# Mutating an antibody Fv against FeoB

The target is a FeoB small GTPase domain-containing protein from Bacillales.

Target sequence: MTQSYCILGNPNVGKTSLFNALTGSYEYIGNWSGVTVEKKVGKLKDNVGDLVDLPGIYDLSPISKDETVVTDYLMSTSFTGMINIIDACQLKRNLNLTIQLMELNKPTIIGLNM

Starting Fv, numbered sequentially along each chain: VH: QVQLKQSDAELVKPGASVKISCKASGYTKTSPVIHWVKQKPEQGLDWIGYIWPRRGIEKYNEKFKDKVTLTADKSSSTASMHLNSLTSEDSAVYFCKRFDNIPEYWGQGTTLTVSS VL: DILMTQSHKFMSTSVGDRVSITCKASQDVLFNVAWYQQKPGRSPKVLIYSTDNRETGVPDRFTGSGSGTDFTLTISNVQSEDLTDYFCQQTFGYLTTFGVGTKLELK

Predicted complex (target, then binder):
């Protein structure tokens, strides 16, 4: 019944614009563990559920704080699916993350930004 | 059907080390993320950590980071948990579980008894 | 750490009754709560995930509700096989935590 999605991609891929288009409202729910980045959670239009905004990353290797936040979320949180935004102008670099996400075998929607 | 088969119960002495294994069968394509959980009578469940065998990524609950080492062998579809310097506080049932969004599947559990 | 509190360690009921088991999180976990059933000597079995989503094969007499910090597992028309242990889990952060459990017993 309740649906939960997360949205992620490389930094500066246009994730904020898509987040705003998909949600009617949003709020911040504290910080991600171990960092000062606030958790941004939007309500999907038509009351179908929540959209969690994850930091932009290039790789799931938990080296940076942002990568650690994203990787920990994906490995420990139950959600309906994830929305992976990719930049068509930087396809090779963006697909590195996409391939790793596919290896997790979780429901994924690919959003292509021009 | 995915099944997780854990190694048999262990009876060990304090100070020893033990390896508890978790073998997946019925799995065909990608190695799943494997979580480990400790269940002590009357203390409930404690999450130990996870391992993602395909990428060699592992994460530990800080409570267990000096006690536990997680490994995986992709060729045999086996994840293992190594516990060192055993004490009576390590006596528990240990579970492995496959983590997908849906569904979740658990191994049968491995009872570890550390007897002085 | 996010503490998950189940206020009742034991609850008594009768077959055919309706019972509600509660779980309180020490901070907002949105909808990231799962409920498990565990029979003696067996591994936990997930009943409900994401607050109110029933796992495949779980009877519809099991329902979940709540949000934020307050969550409830409701069992309608209790059956004899339901007289066992139930616990909640928050799955909002990597350091997932569990309630200590509620044992449902025959009145």
């Amino acid at each position: 019944m309740t649906q939960s999605y997360c949205i992620l991609g490389n930094p500066n891929v246009g994730k904020t614009s898509l987040f705003n288009a998909l949600t009617g409202s949003y709020e911040y729910i504290g910080n991600w563990s171990g960092v000062t980045v606030e958790k941004k959670v939007g309500k999907l239009k038509d009351n179908v559920g929540d959209l969690v905004d994850l930091p932009g990353i290039y790789d799931l290797s938990p080296i940076s704080k942002d990568e650690t936040v994203v990787t920990d979320y994906l490995m420990s949180t139950s959600f309906t699916g994830m929305i992976n935004i990719i930049d068509a102008c930087q396809l090779k670099r963006n697909l590195n993350l996409t391939i790793q996400l596919m290896e997790l075998n979780k429901p994924t929607i690919i959003g292509l930004n021009m | 059907q995915v099944q997780l088969k854990q190694s048999d119960a262990e009876l060990v002495k304090p100070g020893a080390s033990v390896k508890i294994s978790c073998k997946a069968s019925g799995y065909t394509k990608t190695s799943p993320v494997i979580h480990w959980v400790k269940q002590k009578p009357e203390q409930g469940l404690d999450w130990i950590g996870y391992i993602w065998p395909r990428r060699g990524i592992e994460k530990y609950n800080e409570k267990f980071k000096d006690k536990v080492t997680l490994t995986a062998d992709k060729s045999s579809s086996t994840a293992s948990m190594h516990l060192n310097s055993l004490t009576s506080e390590d006596s528990a049932v240990y579970f492995c579980k496959r983590f997908d969004n849906i569904p979740e599947y658990w191994g049968q559990g491995t009872t570890l008894t550390v007897s002085s | 750490d996010i503490l998950m509190t189940q206020s009742h360690k034991f609850m008594s009921t009768s077959v055919g009754d309706r019972v509600s088991i509660t779980c309180k999180a020490s901070q907002d976990v949105l909808f990231n709560v799962a409920w498990y059933q565990q029979k003696p000597g067996r591994s936990p079995k997930v009943l409900i995930y994401s607050t109110d989503n029933r796992e495949t094969g779980v009877p519809d007499r099991f329902t979940g509700s709540g949000s934020g910090t307050d969550f409830t597992l409701t069992i309608s028309n209790v059956q004899s096989e339901d007289l066992t242990d139930y616990f909640c889990q928050q799955t909002f952060g990597y350091l997932t935590t569990f309630g200590v459990g509620t044992k449902l017993e025959l009145k």

All structures and binding effects here are computed predictions, not experimental measurements.

## Light-chain p.Leu30Tyr

Compared with the starting design, our first reference, the candidate carrying p.Leu30Tyr shows a predicted loss of affinity. In CDR-L1, tyrosine rests against target Ile29 and Val41 just as leucine does. The cost may lie farther away: although the light chain gains contacts, heavy-chain Trp52 leaves target Glu103, and heavy-chain Asn101 loses its hydrogen bond to target Lys106. Leucine stays.

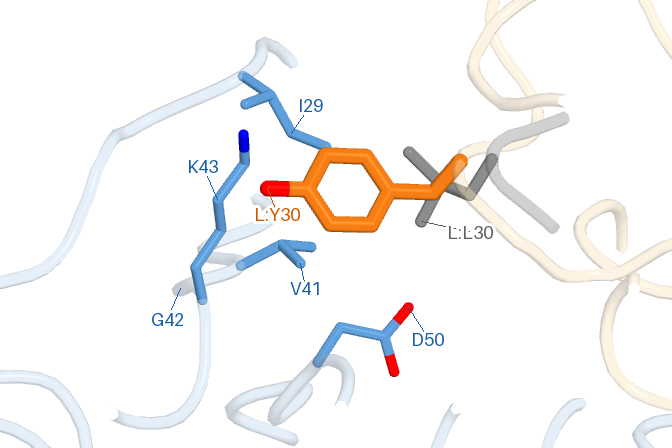
Light-chain p.Leu30Tyr near target Ile29 and Val41, with the old side chain gray, the new one orange and target residues blue. In every panel, a dashed line is a polar contact in that particular model; the text counts only contacts that most of the models share.

## Heavy-chain p.Ile57Leu

Given p.Ile57Leu, the model expects essentially unaltered binding. Both isomers lie against target Pro62 from CDR-H2, which suggests that this hydrophobic contact is indifferent to where the side chain branches. The reference keeps isoleucine.

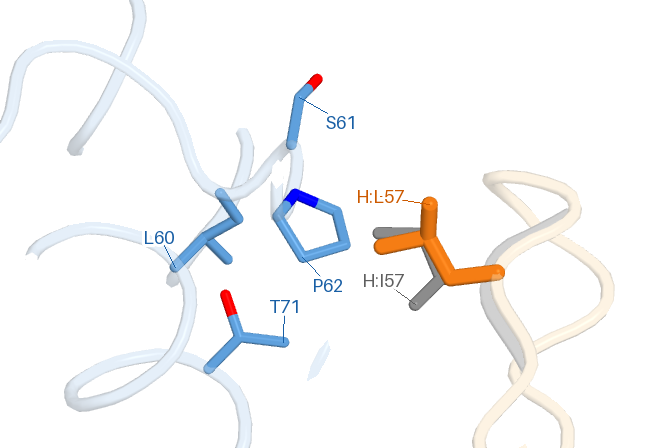
Heavy-chain p.Ile57Leu beside target Leu60, Pro62 and Thr71.

## Light-chain p.Thr91Asp

The p.Thr91Asp candidate is predicted to bind more tightly than the reference. Threonine at this CDR-L3 position makes a backbone hydrogen bond to target Thr77. Aspartate keeps it, settles against target Thr77 and Ser78, and hydrogen-bonds to both the backbone and side chain of that serine. A carboxylate plausibly suits a loop offering an amide and a hydroxyl close together.

Nearby, light-chain Asn32 bonds to the backbone of target Ser78, light-chain Phe92 reaches target Trp32, and heavy-chain His35 meets target Ser76, although heavy-chain Asn101 loses its bond to target Lys106. This candidate becomes the reference.

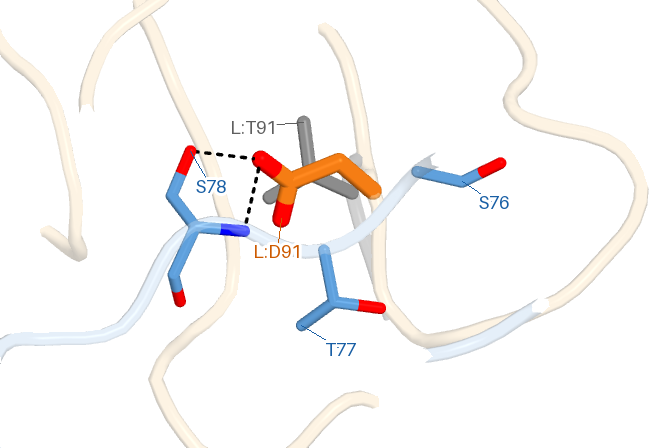
Light-chain p.Thr91Asp beside target Ser76, Thr77 and Ser78.

## Heavy-chain p.His35Leu

For p.His35Leu, computed binding is greatly weakened relative to the reference. This CDR-H1 histidine hydrogen-bonds to the backbone of target Met75 and touches target Ser76. A leucine side chain cannot make that bond, which may explain the drop, but the mutant complex cannot be placed reliably, so its contacts are unknown. Histidine stays.

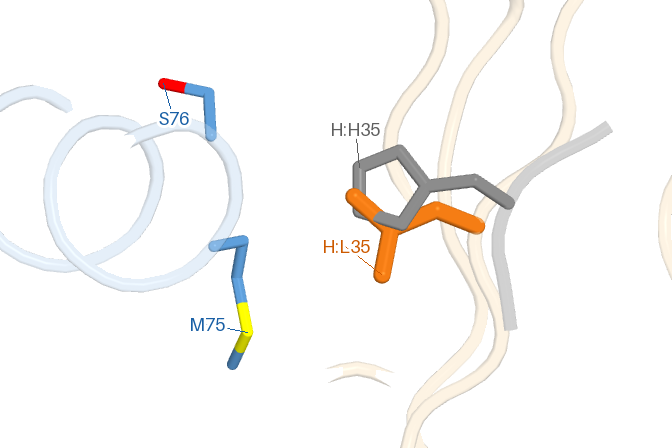
Heavy-chain p.His35Leu with target Met75 and Ser76.

## Light-chain p.Tyr94His

Against the reference, the binder carrying p.Tyr94His shows no real change in predicted affinity. Either ring leans on target Asp72 from CDR-L3. Light-chain Asn32 loses its bond to target Ser78, and light-chain Phe92 parts from target Trp32, at no apparent net cost. The mutation is not kept.

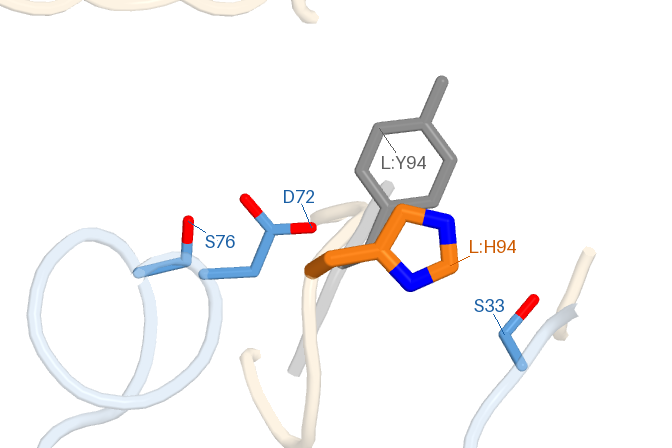
Light-chain p.Tyr94His near target Ser33, Asp72 and Ser76.

## Light-chain p.Phe31Arg

With p.Phe31Arg, the model expects diminished binding. Phenylalanine in CDR-L1 lies against target Thr2 and Asp50. Arginine could in principle pair with that aspartate, yet it retains only the threonine contact. Light-chain Asp52 also loses its hold on target Met1 and the Thr2 backbone, and light-chain Asn32 its bond to target Ser78. The long side chain seems to fit poorly, and the reference stands.

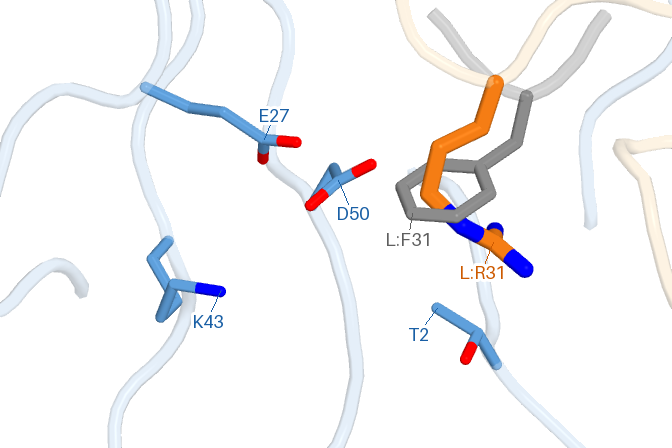
Light-chain p.Phe31Arg among target Thr2, Lys43 and Asp50.

## Light-chain p.Ser50Gly

The p.Ser50Gly candidate is predicted to bind about as tightly as the reference. This CDR-L2 serine only grazes target Thr2 and Ser78, so there is probably little to lose. Glycine still brushes target Thr2, while light-chain Asp52 stops packing against it. Serine remains.

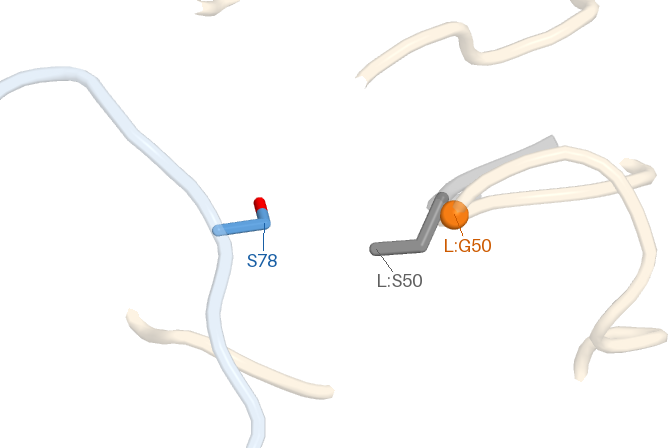
Light-chain p.Ser50Gly near target Ser78.

## Light-chain p.Phe92Lys

For p.Phe92Lys, the prediction is much weaker binding. The CDR-L3 phenylalanine nestles among target Ile29, Trp32, Lys39 and Tyr73. Lysine gives up this packing and puts a positive charge near target Lys39, both likely penalties that a new backbone bond to target Thr77 does not offset. Other contacts go too, including that of light-chain Leu30 with target Val41. Phenylalanine stays.

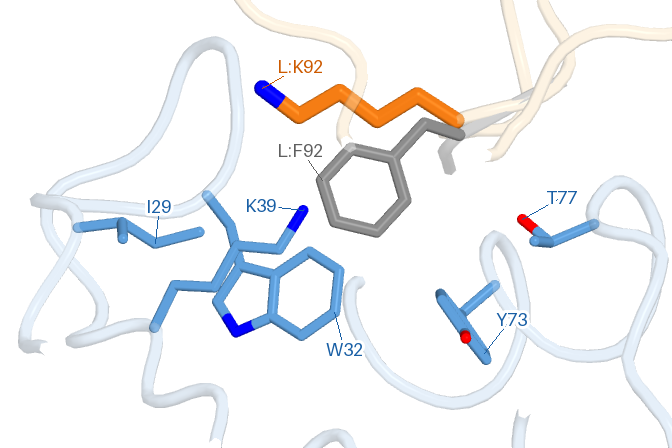
Light-chain p.Phe92Lys among target Ile29, Trp32, Lys39 and Tyr73.

## Light-chain p.Phe31His

Compared with the reference, the binder carrying p.Phe31His shows a predicted gain in affinity. Histidine preserves the ring contact with target Thr2 and replaces simple packing against target Asp50 with a hydrogen bond, though light-chain Asn32 loses its bond to target Ser78. A compact polar ring apparently places a donor where arginine does not. The mutation joins light-chain p.Thr91Asp in the new reference.

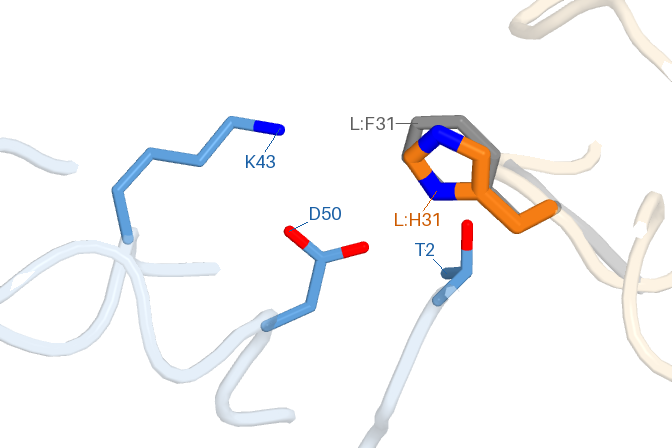
Light-chain p.Phe31His among target Thr2, Lys43 and Asp50.

## Light-chain p.Phe92Arg

Given p.Phe92Arg, the model expects weaker binding. Like lysine, arginine forfeits the packing against target Ile29, Trp32, Lys39 and Tyr73, and brings its charge close to target Lys39. Together, these candidates suggest that this largely hydrophobic patch prefers a neutral ring to a cation. The reference is unchanged.

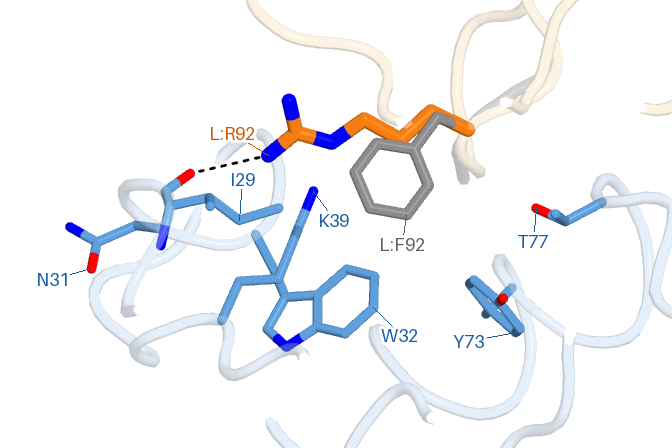
Light-chain p.Phe92Arg among target Ile29, Trp32, Lys39 and Tyr73.

## Heavy-chain p.Thr30Arg

In the model, the p.Thr30Arg candidate binds about as tightly as the reference. Both side chains touch target Asn105 from CDR-H1, and arginine forms no salt bridge, so its extra length and charge appear to go unused. Threonine is retained.

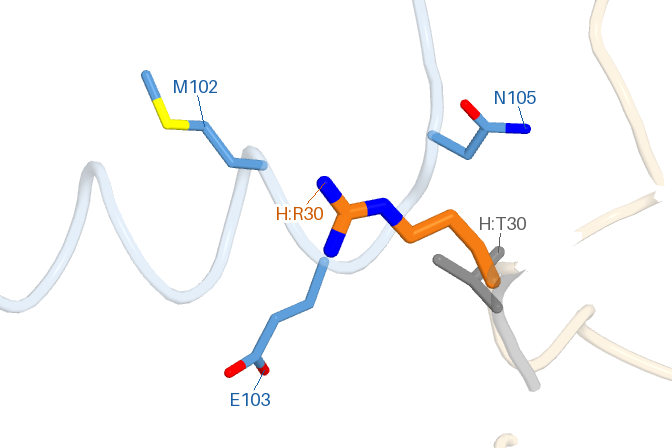
Heavy-chain p.Thr30Arg near target Met102, Glu103 and Asn105.

## Heavy-chain p.Trp52Ile

For p.Trp52Ile, computed binding is weakened relative to the reference. The CDR-H2 indole spans target Leu60, Met75, Glu103 and Leu104, whereas isoleucine reaches only the methionine. Heavy-chain Arg55 also loses its salt bridge to target Glu103, and heavy-chain Ile57 its contact with target Leu60. The broad ring probably both covers this surface and positions its neighbors, and it stays.

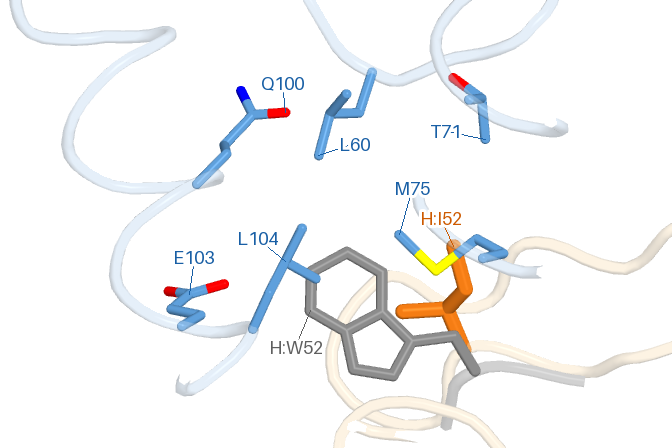
Heavy-chain p.Trp52Ile among target Leu60, Met75, Glu103 and Leu104.

## Heavy-chain p.Asn101Ile

Beside the reference, the binder carrying p.Asn101Ile shows essentially the same predicted affinity. Asparagine in CDR-H3 touches target Phe79 and hydrogen-bonds to its backbone and to target Lys106. Isoleucine instead meets target Pro107, while heavy-chain Phe99 picks up target Ser78. New packing seems to balance the lost polar contacts, and asparagine remains.

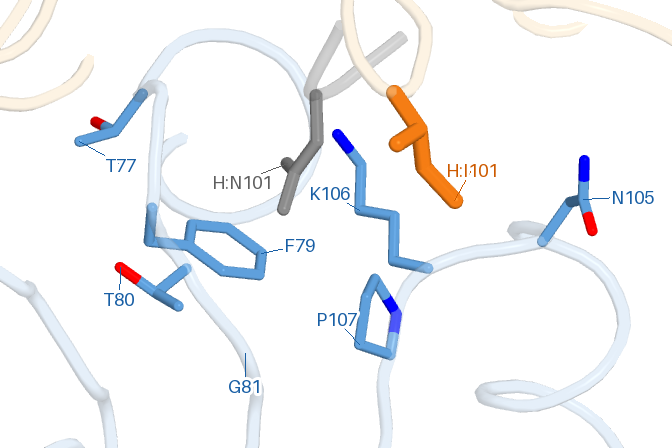
Heavy-chain p.Asn101Ile near target Phe79, Lys106 and Pro107.

## Light-chain p.Asp91His

With p.Asp91His, the model expects sharply diminished binding. Aspartate's hydrogen bonds to target Thr77 and Ser78 all disappear, and histidine merely skims target Ser76 and Thr77. Light-chain Phe92 also loses target Trp32. The bulkier ring presumably cannot reproduce the carboxylate's fit against this loop, so aspartate is kept.

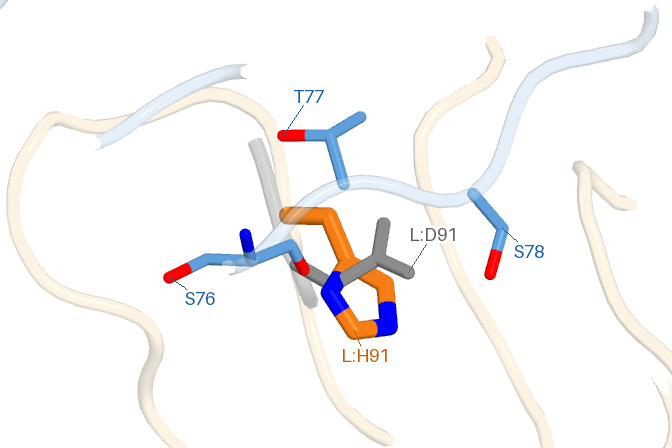
Light-chain p.Asp91His beside target Ser76, Thr77 and Ser78.

## Heavy-chain p.Arg55Tyr

The p.Arg55Tyr candidate is predicted to bind less tightly than the reference. Arginine in CDR-H2 lies along target Gln100 and forms a salt bridge with target Glu103. Tyrosine touches both and hydrogen-bonds to the glutamate, while heavy-chain Ile57 shifts from target Pro62 to Ser61. A neutral donor appears to be an incomplete substitute for the charge pair. Arginine stays.

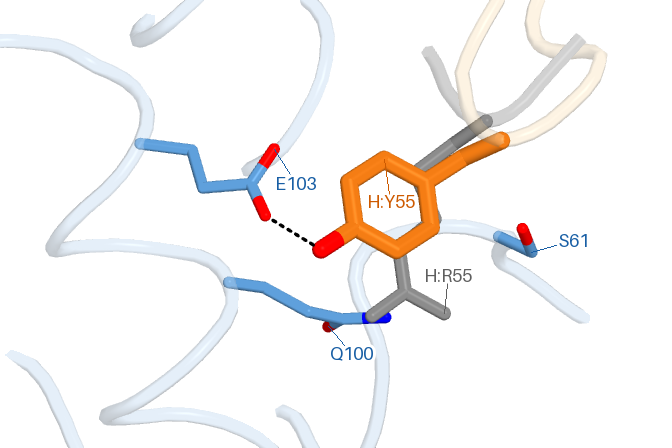
Heavy-chain p.Arg55Tyr near target Ser61, Gln100 and Glu103.

## Light-chain p.Gly93Ser

For p.Gly93Ser, computed binding is about unchanged. This CDR-L3 position trades a backbone hydrogen bond to target Thr77 for a bond to target Ser33. Light-chain Leu30 and Phe92 meanwhile exchange target Ile29 for target Tyr28. These swaps seem to cancel, and the reference keeps glycine.

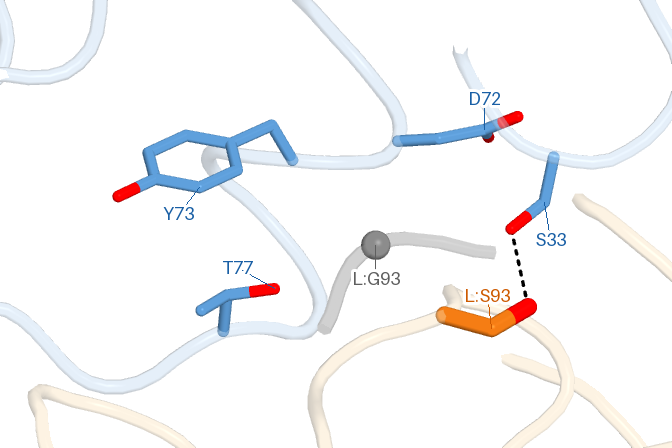
Light-chain p.Gly93Ser near target Ser33, Tyr73 and Thr77.

## Light-chain p.Asp91Asn

Compared with the reference, the binder carrying p.Asp91Asn shows a predicted loss of affinity. Asparagine retains the backbone bond to target Thr77 and the bond to the target Ser78 side chain, but loses packing on that threonine and the bond to the serine's backbone. Since the two residues are nearly the same shape, the carboxylate's charge or second acceptor oxygen probably matters. Aspartate remains.

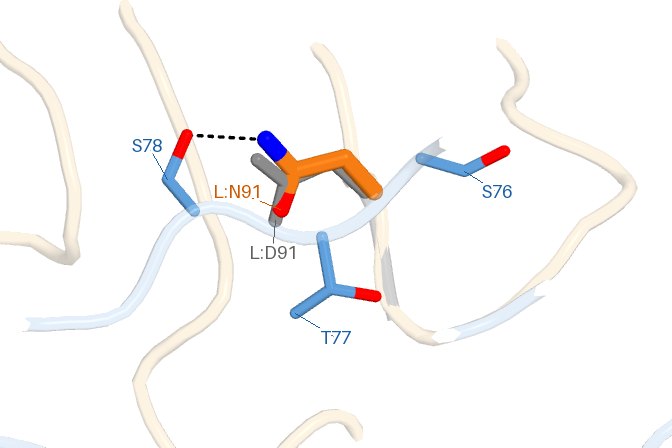
Light-chain p.Asp91Asn beside target Ser76, Thr77 and Ser78.

## Light-chain p.Phe31His/p.Thr91Asp

The best design overall carries light-chain p.Phe31His/p.Thr91Asp with an unchanged heavy chain. Its interface is modelled with confidence, and its predicted binding is far better than that of the starting Fv.

Final sequence: VH: QVQLKQSDAELVKPGASVKISCKASGYTKTSPVIHWVKQKPEQGLDWIGYIWPRRGIEKYNEKFKDKVTLTADKSSSTASMHLNSLTSEDSAVYFCKRFDNIPEYWGQGTTLTVSS VL: DILMTQSHKFMSTSVGDRVSITCKASQDVLHNVAWYQQKPGRSPKVLIYSTDNRETGVPDRFTGSGSGTDFTLTISNVQSEDLTDYFCQQDFGYLTTFGVGTKLELK

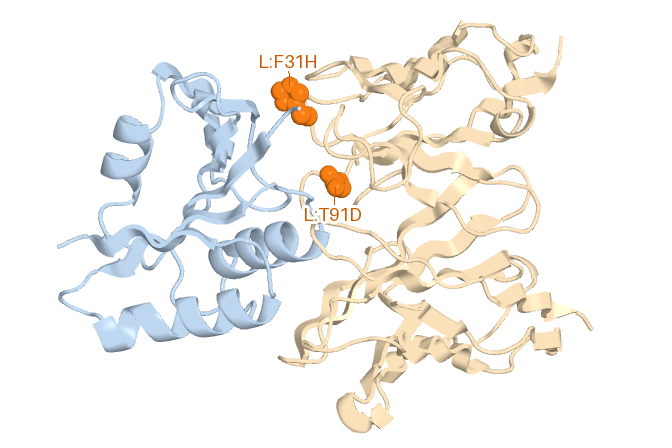
The whole final complex, with the target pale blue, the binder pale orange and the mutated side chains as orange spheres.

## What this target wants from a binder

On the light chain, the predictions favor a carboxylate at position 91 for target Thr77 and Ser78, a hydrogen-bonding ring at 31 for target Thr2 and Asp50, and a neutral aromatic at 92 for the patch around target Trp32 and Tyr73. On the heavy chain, they favor histidine at 35 for the target Met75 backbone, a broad aromatic at 52 across target Leu60, Met75 and Leu104, and a positive charge at 55 opposite target Glu103.

Heavy-chain positions 30, 57 and 101 and light-chain positions 50, 93 and 94 each tolerate the substitution tried, without predicted benefit. The predictions argue against light-chain tyrosine at 30, arginine at 31, histidine or asparagine at 91, and cations at 92 beside target Lys39. They also disfavor giving up the heavy chain's hydrogen bond at 35, its ring at 52 or its salt bridge at 55.